# Nanobody recognition of a Sphingomonadaceae histidine kinase

The target is a histidine kinase from Sphingomonadaceae, possibly a single domain of it.

Target sequence: MDHPVILFASDPALLSALRFSLTLEGFDVRGDAERPTSRMCLVIDQGFRGDGLAWLASLRAEGNASPAILLVTHPDRTLRASAAALGARLIEKPLTGDELTDALTDILTYHPAA

Starting nanobody, numbered sequentially like the target: QVQLQESGGGLVQAGGSLRLSCAASGRTFSILSMGWFRQAPGKEREFVATVGWRGGSTVYADFVKGRFTLSRDNAKNMVYLQMNSLKPEDTAVYYCGALDGGGWYSGGGGRFYWGQGTQVTVSS

Backbone model:
């Protein structure tokens, strides 16, 4: 079962590029007007609504347990720890070719150790 | 499954302190993070503080402003919230919460576990 990917980016150029590239890779891409469910994978830009990590914290407070990727520029140790504390994997911008799609594939096709 | 048990809530005067505890038990190996959330009457539940399960730093909501300290004891599967300089606006039910990524493996989303909550009341 394909998990939808929902994008949270306030920069329109970034949002358009992500939607285009992920759709070409076959992901079911949703916009930020849709309420995220725990069956979705979240892709959140650091700058979304001024603070993408704070927004993820509000989703966790609602009980959202989705896998989350936080897109960041120049993360420091504190940001990495904060992302881990909220269950987000970091990917550094600018994005390299397969980095985001590999991360999404790992999350969406992961199988439990038998 | 994971069970969370809070303790330490109560009635305290403004400026006072309380220490909340949360014990996690059950199948905890896929827990990614654990921490505290709160819900005041008529409001939505809000994030207070969490820490990554495999280690790392704690993250706090902006309203904490250094008044609360989250710590953990991995050997006992415990997290604690030391709450100092309490204000009447801190009055809420405080929930221990845990993010479990294990559900991702079954083609579902993750799972978020909640404790039953512990009441903190700060009188002016």

All structures and binding effects here are computed rather than measured, and may be mistaken.

## Variant 1

Mutating the binder's Leu32 to Phe and Gly110 to Tyr gives far lower predicted affinity. In the parent sequence, Leu32 only grazes target Ala84, while Gly110 in CDR3 forms a backbone-to-backbone hydrogen bond with target Ala65. So close an approach may leave no room for a ring, but the variant has no reliable pose to show this.

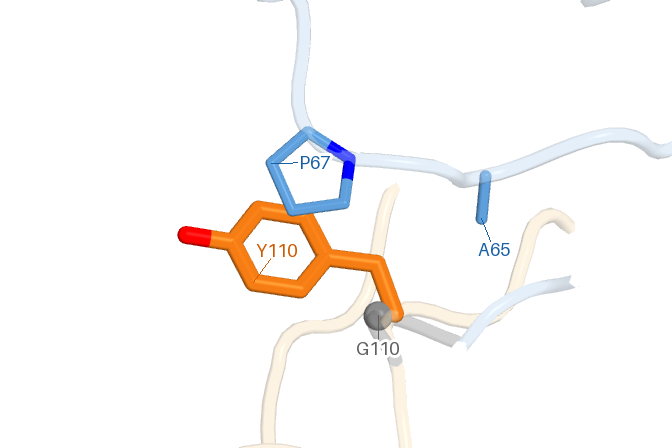
Gly110 to Tyr near Ala65 and Pro67, with old side chains gray, new ones orange and target residues blue. The close-ups each come from a single predicted structure, whose polar contacts are dashed; the description keeps to bonds found in a majority of the models.

## Variant 2

With Gly107 to Asp and Phe112 to Arg, predicted affinity is much lower. Gly107 only brushes target His3 and Arg39, but Phe112 packs against target Arg60 and Gly63. Replacing that ring with a positive charge beside an arginine is the likelier cause.

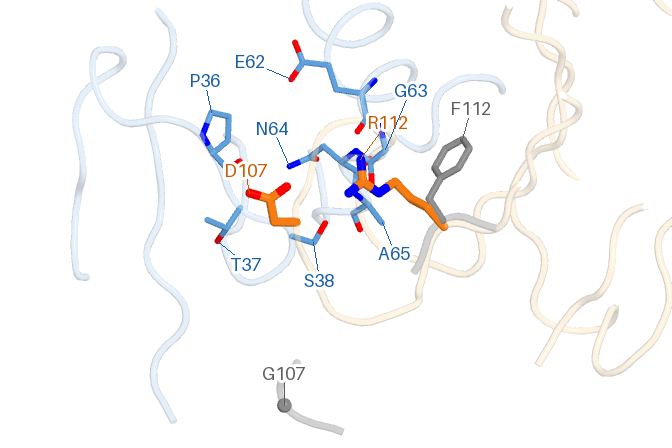
Gly107 to Asp and Phe112 to Arg, near target Ser38, Gly63 and Ala65.

## Variant 3

Thr50 to Ile and Gly107 to Tyr raise predicted affinity. In CDR2, position 50 trades a hydrogen bond to the target's Ala85 backbone for nonpolar packing on Ala85 and Leu86. Binder Trp104 gains contact with target Gly87, while Phe47 loses target Leu86 and Val59 loses Ala85. Tyr107 remains as peripheral as the glycine, so its contacts explain little. Both mutations enter the parent sequence.

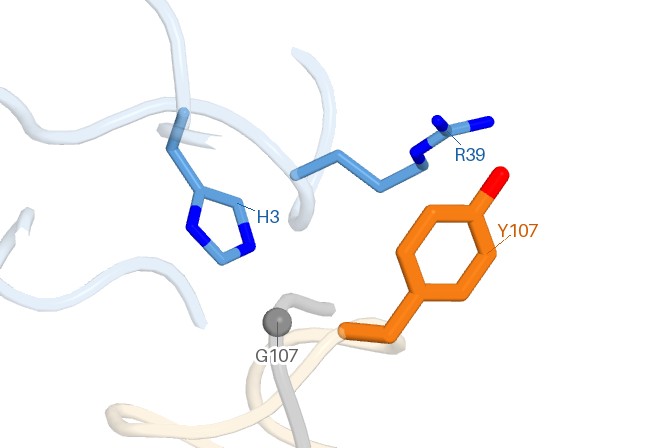
Gly107 to Tyr beside target His3 and Arg39.

## Variant 4

Predicted affinity is far lower with Gly52 to Asn and Tyr105 to Asn. Gly52 lies at the edge of target Ala85, and Tyr105 rests on target Ile107 and Tyr110. The mutations add bulk at one site and remove aromatic packing at the other, but without a credible pose the cause stays open.

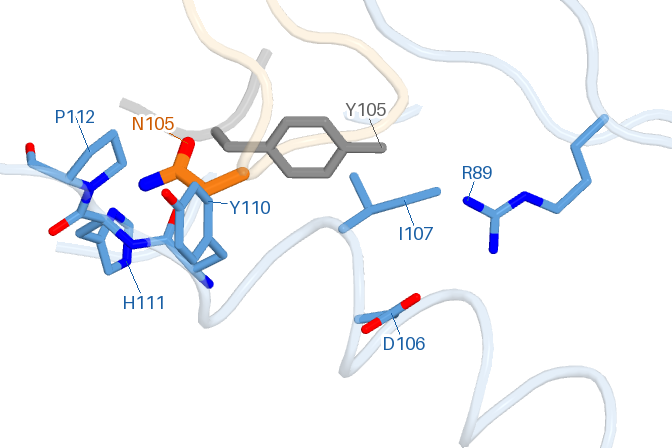
Tyr105 to Asn near target Ile107 and Tyr110.

## Variant 5

Ser57 to Met with Trp104 to Met sharply lowers predicted affinity. Ser57 makes little contact, whereas Trp104 hydrogen-bonds to the target's Ala65 backbone and packs on Ser66, Pro67 and Gly87. Methionine offers neither a broad ring nor a side-chain donor, which may explain the loss.

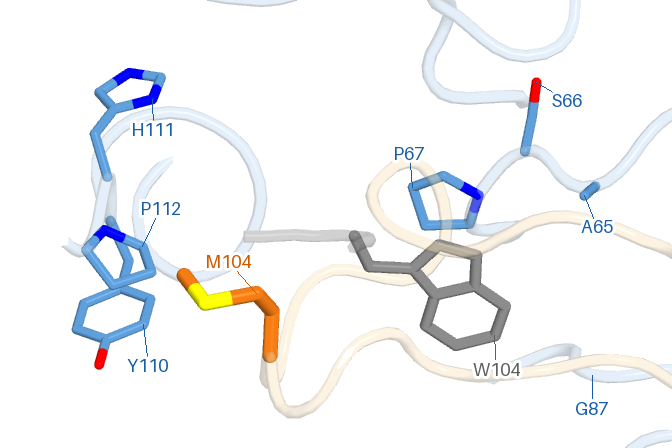
Trp104 to Met near target Ala65, Ser66 and Pro67.

## Variant 6

Changing Gly108 to Asn and Gly110 to Leu leaves predicted affinity much lower. Both glycines now only skim the target, the first at His3 and Arg39, the second at Ser38 and Ala65. Their value may lie in letting CDR3 bend and approach closely.

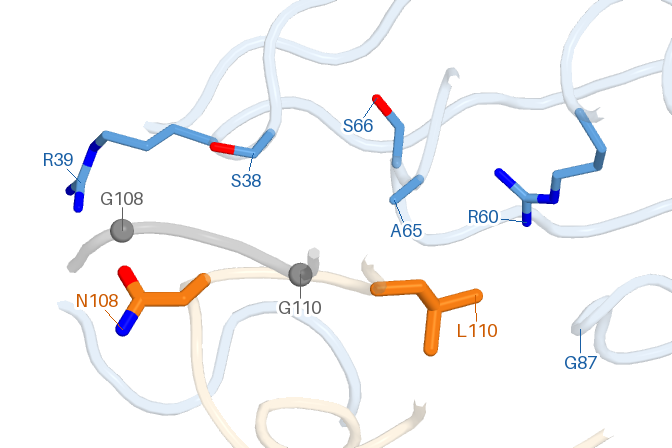
Gly108 to Asn and Gly110 to Leu, near target Ser38, Arg39 and Ala65.

## Variant 7

Tyr105 to Phe and Phe112 to Ser bring a steep fall in predicted affinity. The first keeps a ring that could still meet target Ile107 and Tyr110. The second removes the ring covering target Arg60 and Gly63, making it the stronger suspect.

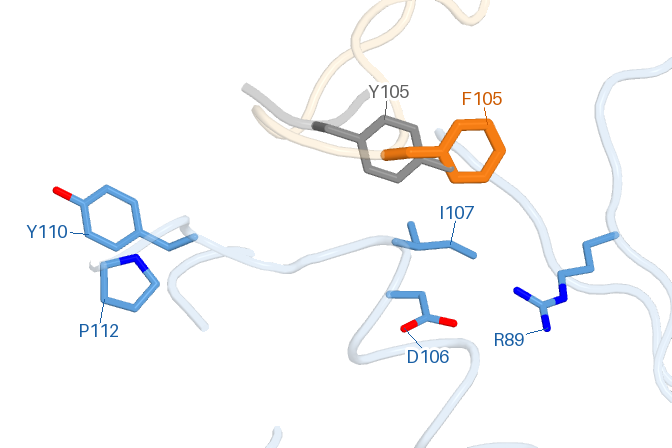
Tyr105 to Phe near target Ile107 and Tyr110.

## Variant 8

For Ile50 to Tyr with Phe112 to Ile, predicted affinity is far lower. Tyrosine may be too large where Ile50 meets target Ala85 and Leu86. Isoleucine keeps position 112 nonpolar, but lacks a flat face to lay against target Arg60 and Gly63.

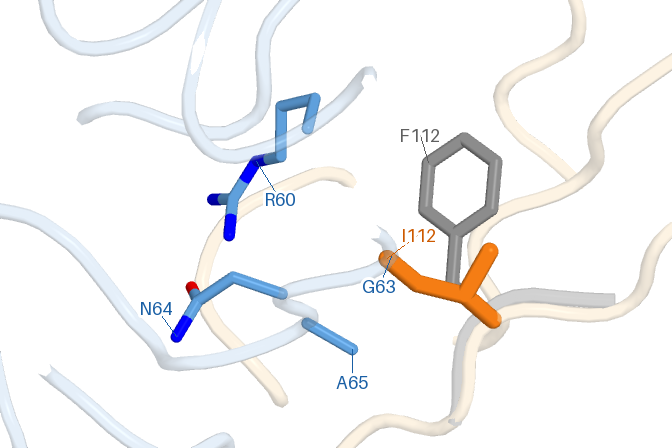
Phe112 to Ile near target Arg60 and Gly63.

## Variant 9

Gly52 to His and Phe112 to Asn lower predicted affinity greatly. Histidine adds a ring near target Ala85, and asparagine gives up the aromatic packing on target Arg60. Charged, polar and aliphatic replacements of Phe112 have all fared poorly, though each comes with a second mutation.

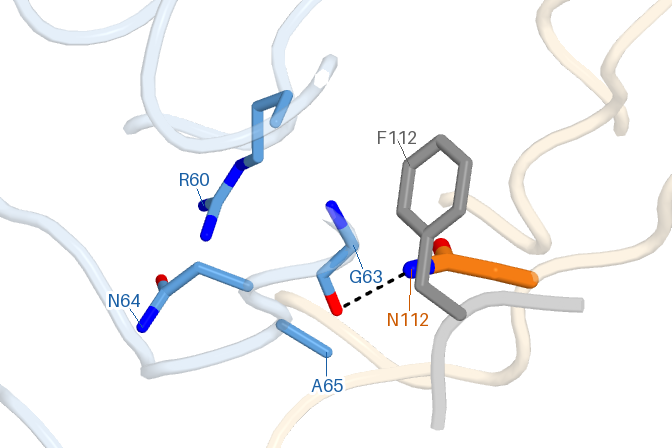
Phe112 to Asn near target Arg60 and Gly63.

## Variant 10

Ser33 to Val, with Ile50 to Thr, gives higher predicted affinity. Val33 in CDR1 gives up serine's hydrogen bond to the target's Ala85 backbone and packs on both Ala85 and Leu86. Thr50 restores its own bond to that backbone, so the two positions effectively exchange roles.

Binder Phe47 regains target Leu86, and Val59 packs on Ala85 and Leu86, although Leu99 loses target Arg60 and Trp104 loses Gly87. This arrangement seems to cover the nonpolar helix end better. The variant becomes the parent sequence, retaining Tyr107.

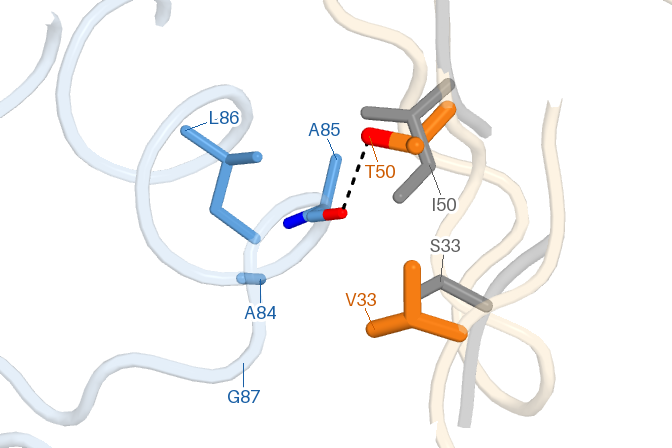
Ser33 to Val and Ile50 to Thr, beside target Ala85 and Leu86.

## Variant 11

Predicted affinity drops steeply with Leu99 to Tyr and Tyr107 to Ser. Leu99 packs on target Ala65, where a longer, rigid side chain may not fit. Tyr107 only just reaches target Arg39, so its contacts suggest little to lose.

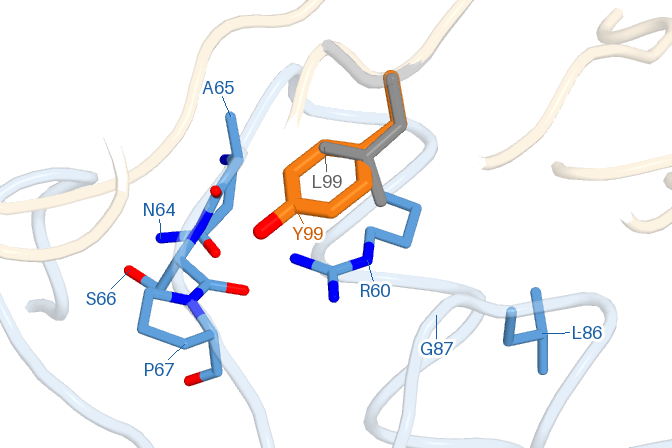
Leu99 to Tyr near target Arg60 and Ala65.

## Variant 12

Gly52 to Asn and Tyr105 to Asn, made on the present parent sequence, give far higher predicted affinity. Where glycine hardly reached the helix, Asn52 packs on target Ala84 and hydrogen-bonds to its backbone. An amide suits a helix end, where carbonyls often lack partners. Position 105 shifts its packing from target Leu108 to Thr109.

The same pair fares badly in variant 4, whose parent has Ser33 and Ile50. Its benefit therefore depends on the surrounding binder residues, perhaps because Val33 and Thr50 seat CDR2 differently. Both asparagines are carried forward.

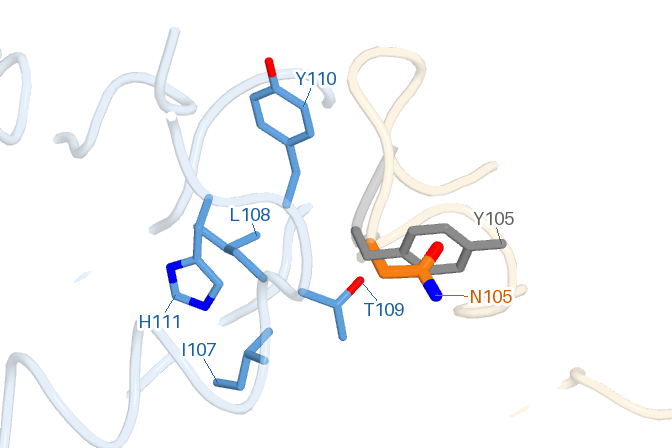
Tyr105 to Asn near target Leu108 and Thr109.

## Variant 13

Asn52 to Leu with Gly110 to Lys makes predicted affinity far lower. Leucine is close to asparagine in size but cannot form its hydrogen bond to target Ala84. Lysine puts a long, charged chain where glycine passes target Ser38 and Ala65. Either could be responsible.

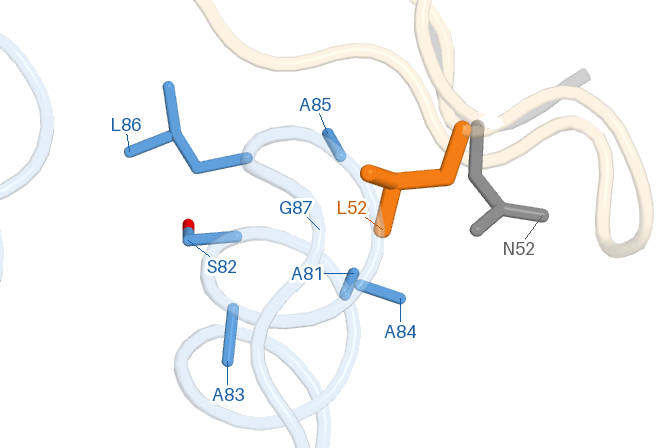
Asn52 to Leu near target Ala84 and Ala85.

## Variant 14

With Asn52 to Gly and Arg111 to Lys, predicted affinity is lower. Gly52 loses the hydrogen bond and packing at target Ala84, keeping only a faint contact with Ala85. Lys111 keeps arginine's charge and its marginal contact with target Ala65. The contacts thus point to Asn52, although it is not changed alone.

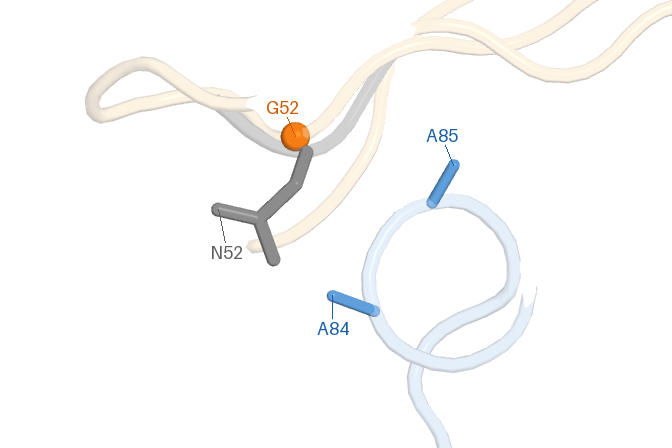
Asn52 to Gly beside target Ala84 and Ala85.

## Variant 15

Val33 to Tyr and Tyr107 to Gly result in much lower predicted affinity. Val33 fits against target Ala85 and Leu86, where tyrosine probably crowds the helix. Position 107 lies at the rim near target His3 and Arg39, and glycine there is compatible with the starting pose.

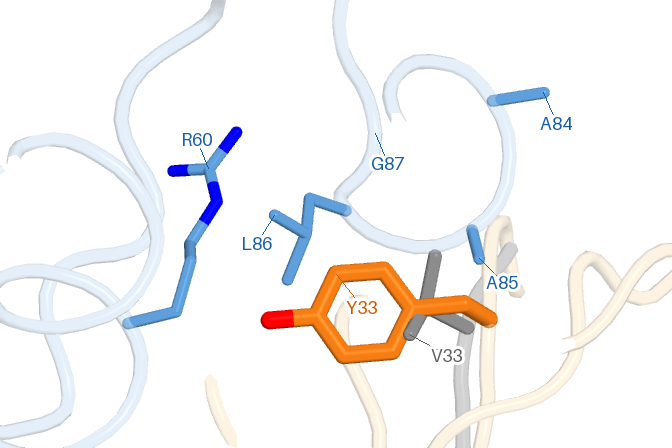
Val33 to Tyr near target Ala85 and Leu86.

## Variant 16

Predicted affinity is far lower after Ser57 to Gly and Leu99 to Phe. Glycine removes the small side chain resting on target Ala81. Phenylalanine, like tyrosine before it, may be too bulky for Leu99's place against target Ala65.

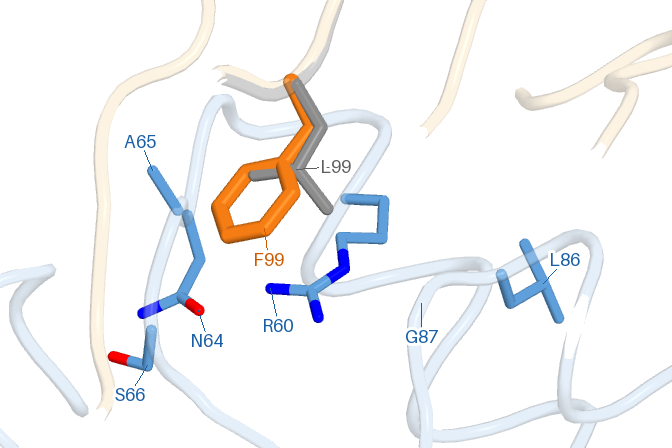
Leu99 to Phe near target Arg60 and Ala65.

## Variant 17

Thr50 to Phe and Asn52 to Met cause a large drop in predicted affinity. Neither new side chain can keep the hydrogen bonds to the target backbone, at Ala85 and Ala84 respectively. Since isoleucine is tolerated at position 50 in variant 3, the ring's size may matter as well.

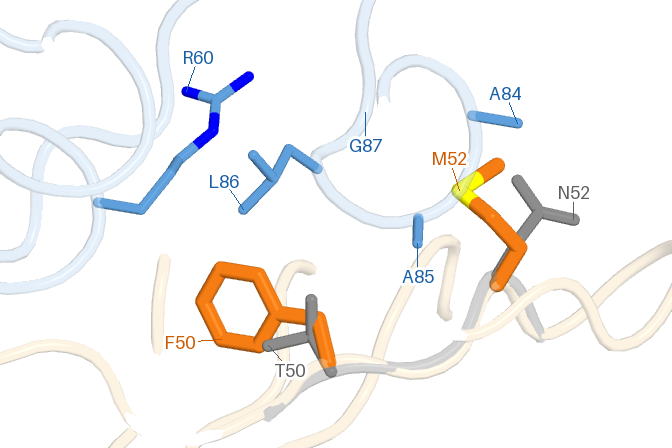
Thr50 to Phe and Asn52 to Met, near target Ala84, Ala85 and Leu86.

## What the target asks of a binder

The best design is variant 12, with a confidently modelled interface and far higher predicted affinity than the start. It carries Ser33 to Val, Gly52 to Asn, Tyr105 to Asn and Gly107 to Tyr.

Final sequence: QVQLQESGGGLVQAGGSLRLSCAASGRTFSILVMGWFRQAPGKEREFVATVNWRGGSTVYADFVKGRFTLSRDNAKNMVYLQMNSLKPEDTAVYYCGALDGGGWNSYGGGRFYWGQGTQVTVSS

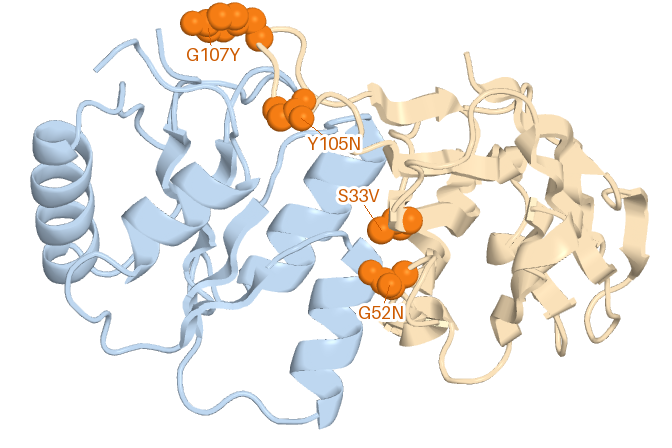
The final complex, with the target pale blue, the binder pale orange and the changed side chains as orange spheres.

At the target helix ending in Ala84, Ala85 and Leu86, the predictions favor compact side chains. Binder Val33 supplies nonpolar packing alongside Phe47 and Val59, while Thr50 and Asn52 hydrogen-bond to the backbone. Asn52 and Asn105 are favored as a pair in the presence of Val33 and Thr50.

Around target Arg60 to Pro67, they favor keeping the binder's rings, with Phe112 on Arg60 and Gly63 and Trp104 along Ala65 to Pro67. Leu99 adds aliphatic packing on Ala65, and framework Phe37 and Trp114, never varied, cover Ala61.

The predictions disfavor variants that put rings at binder positions 33, 50, 52 or 99, replace Phe112 or Trp104, or add bulk at Gly110. Because every mutation comes in a pair, these preferences for single positions remain inferences.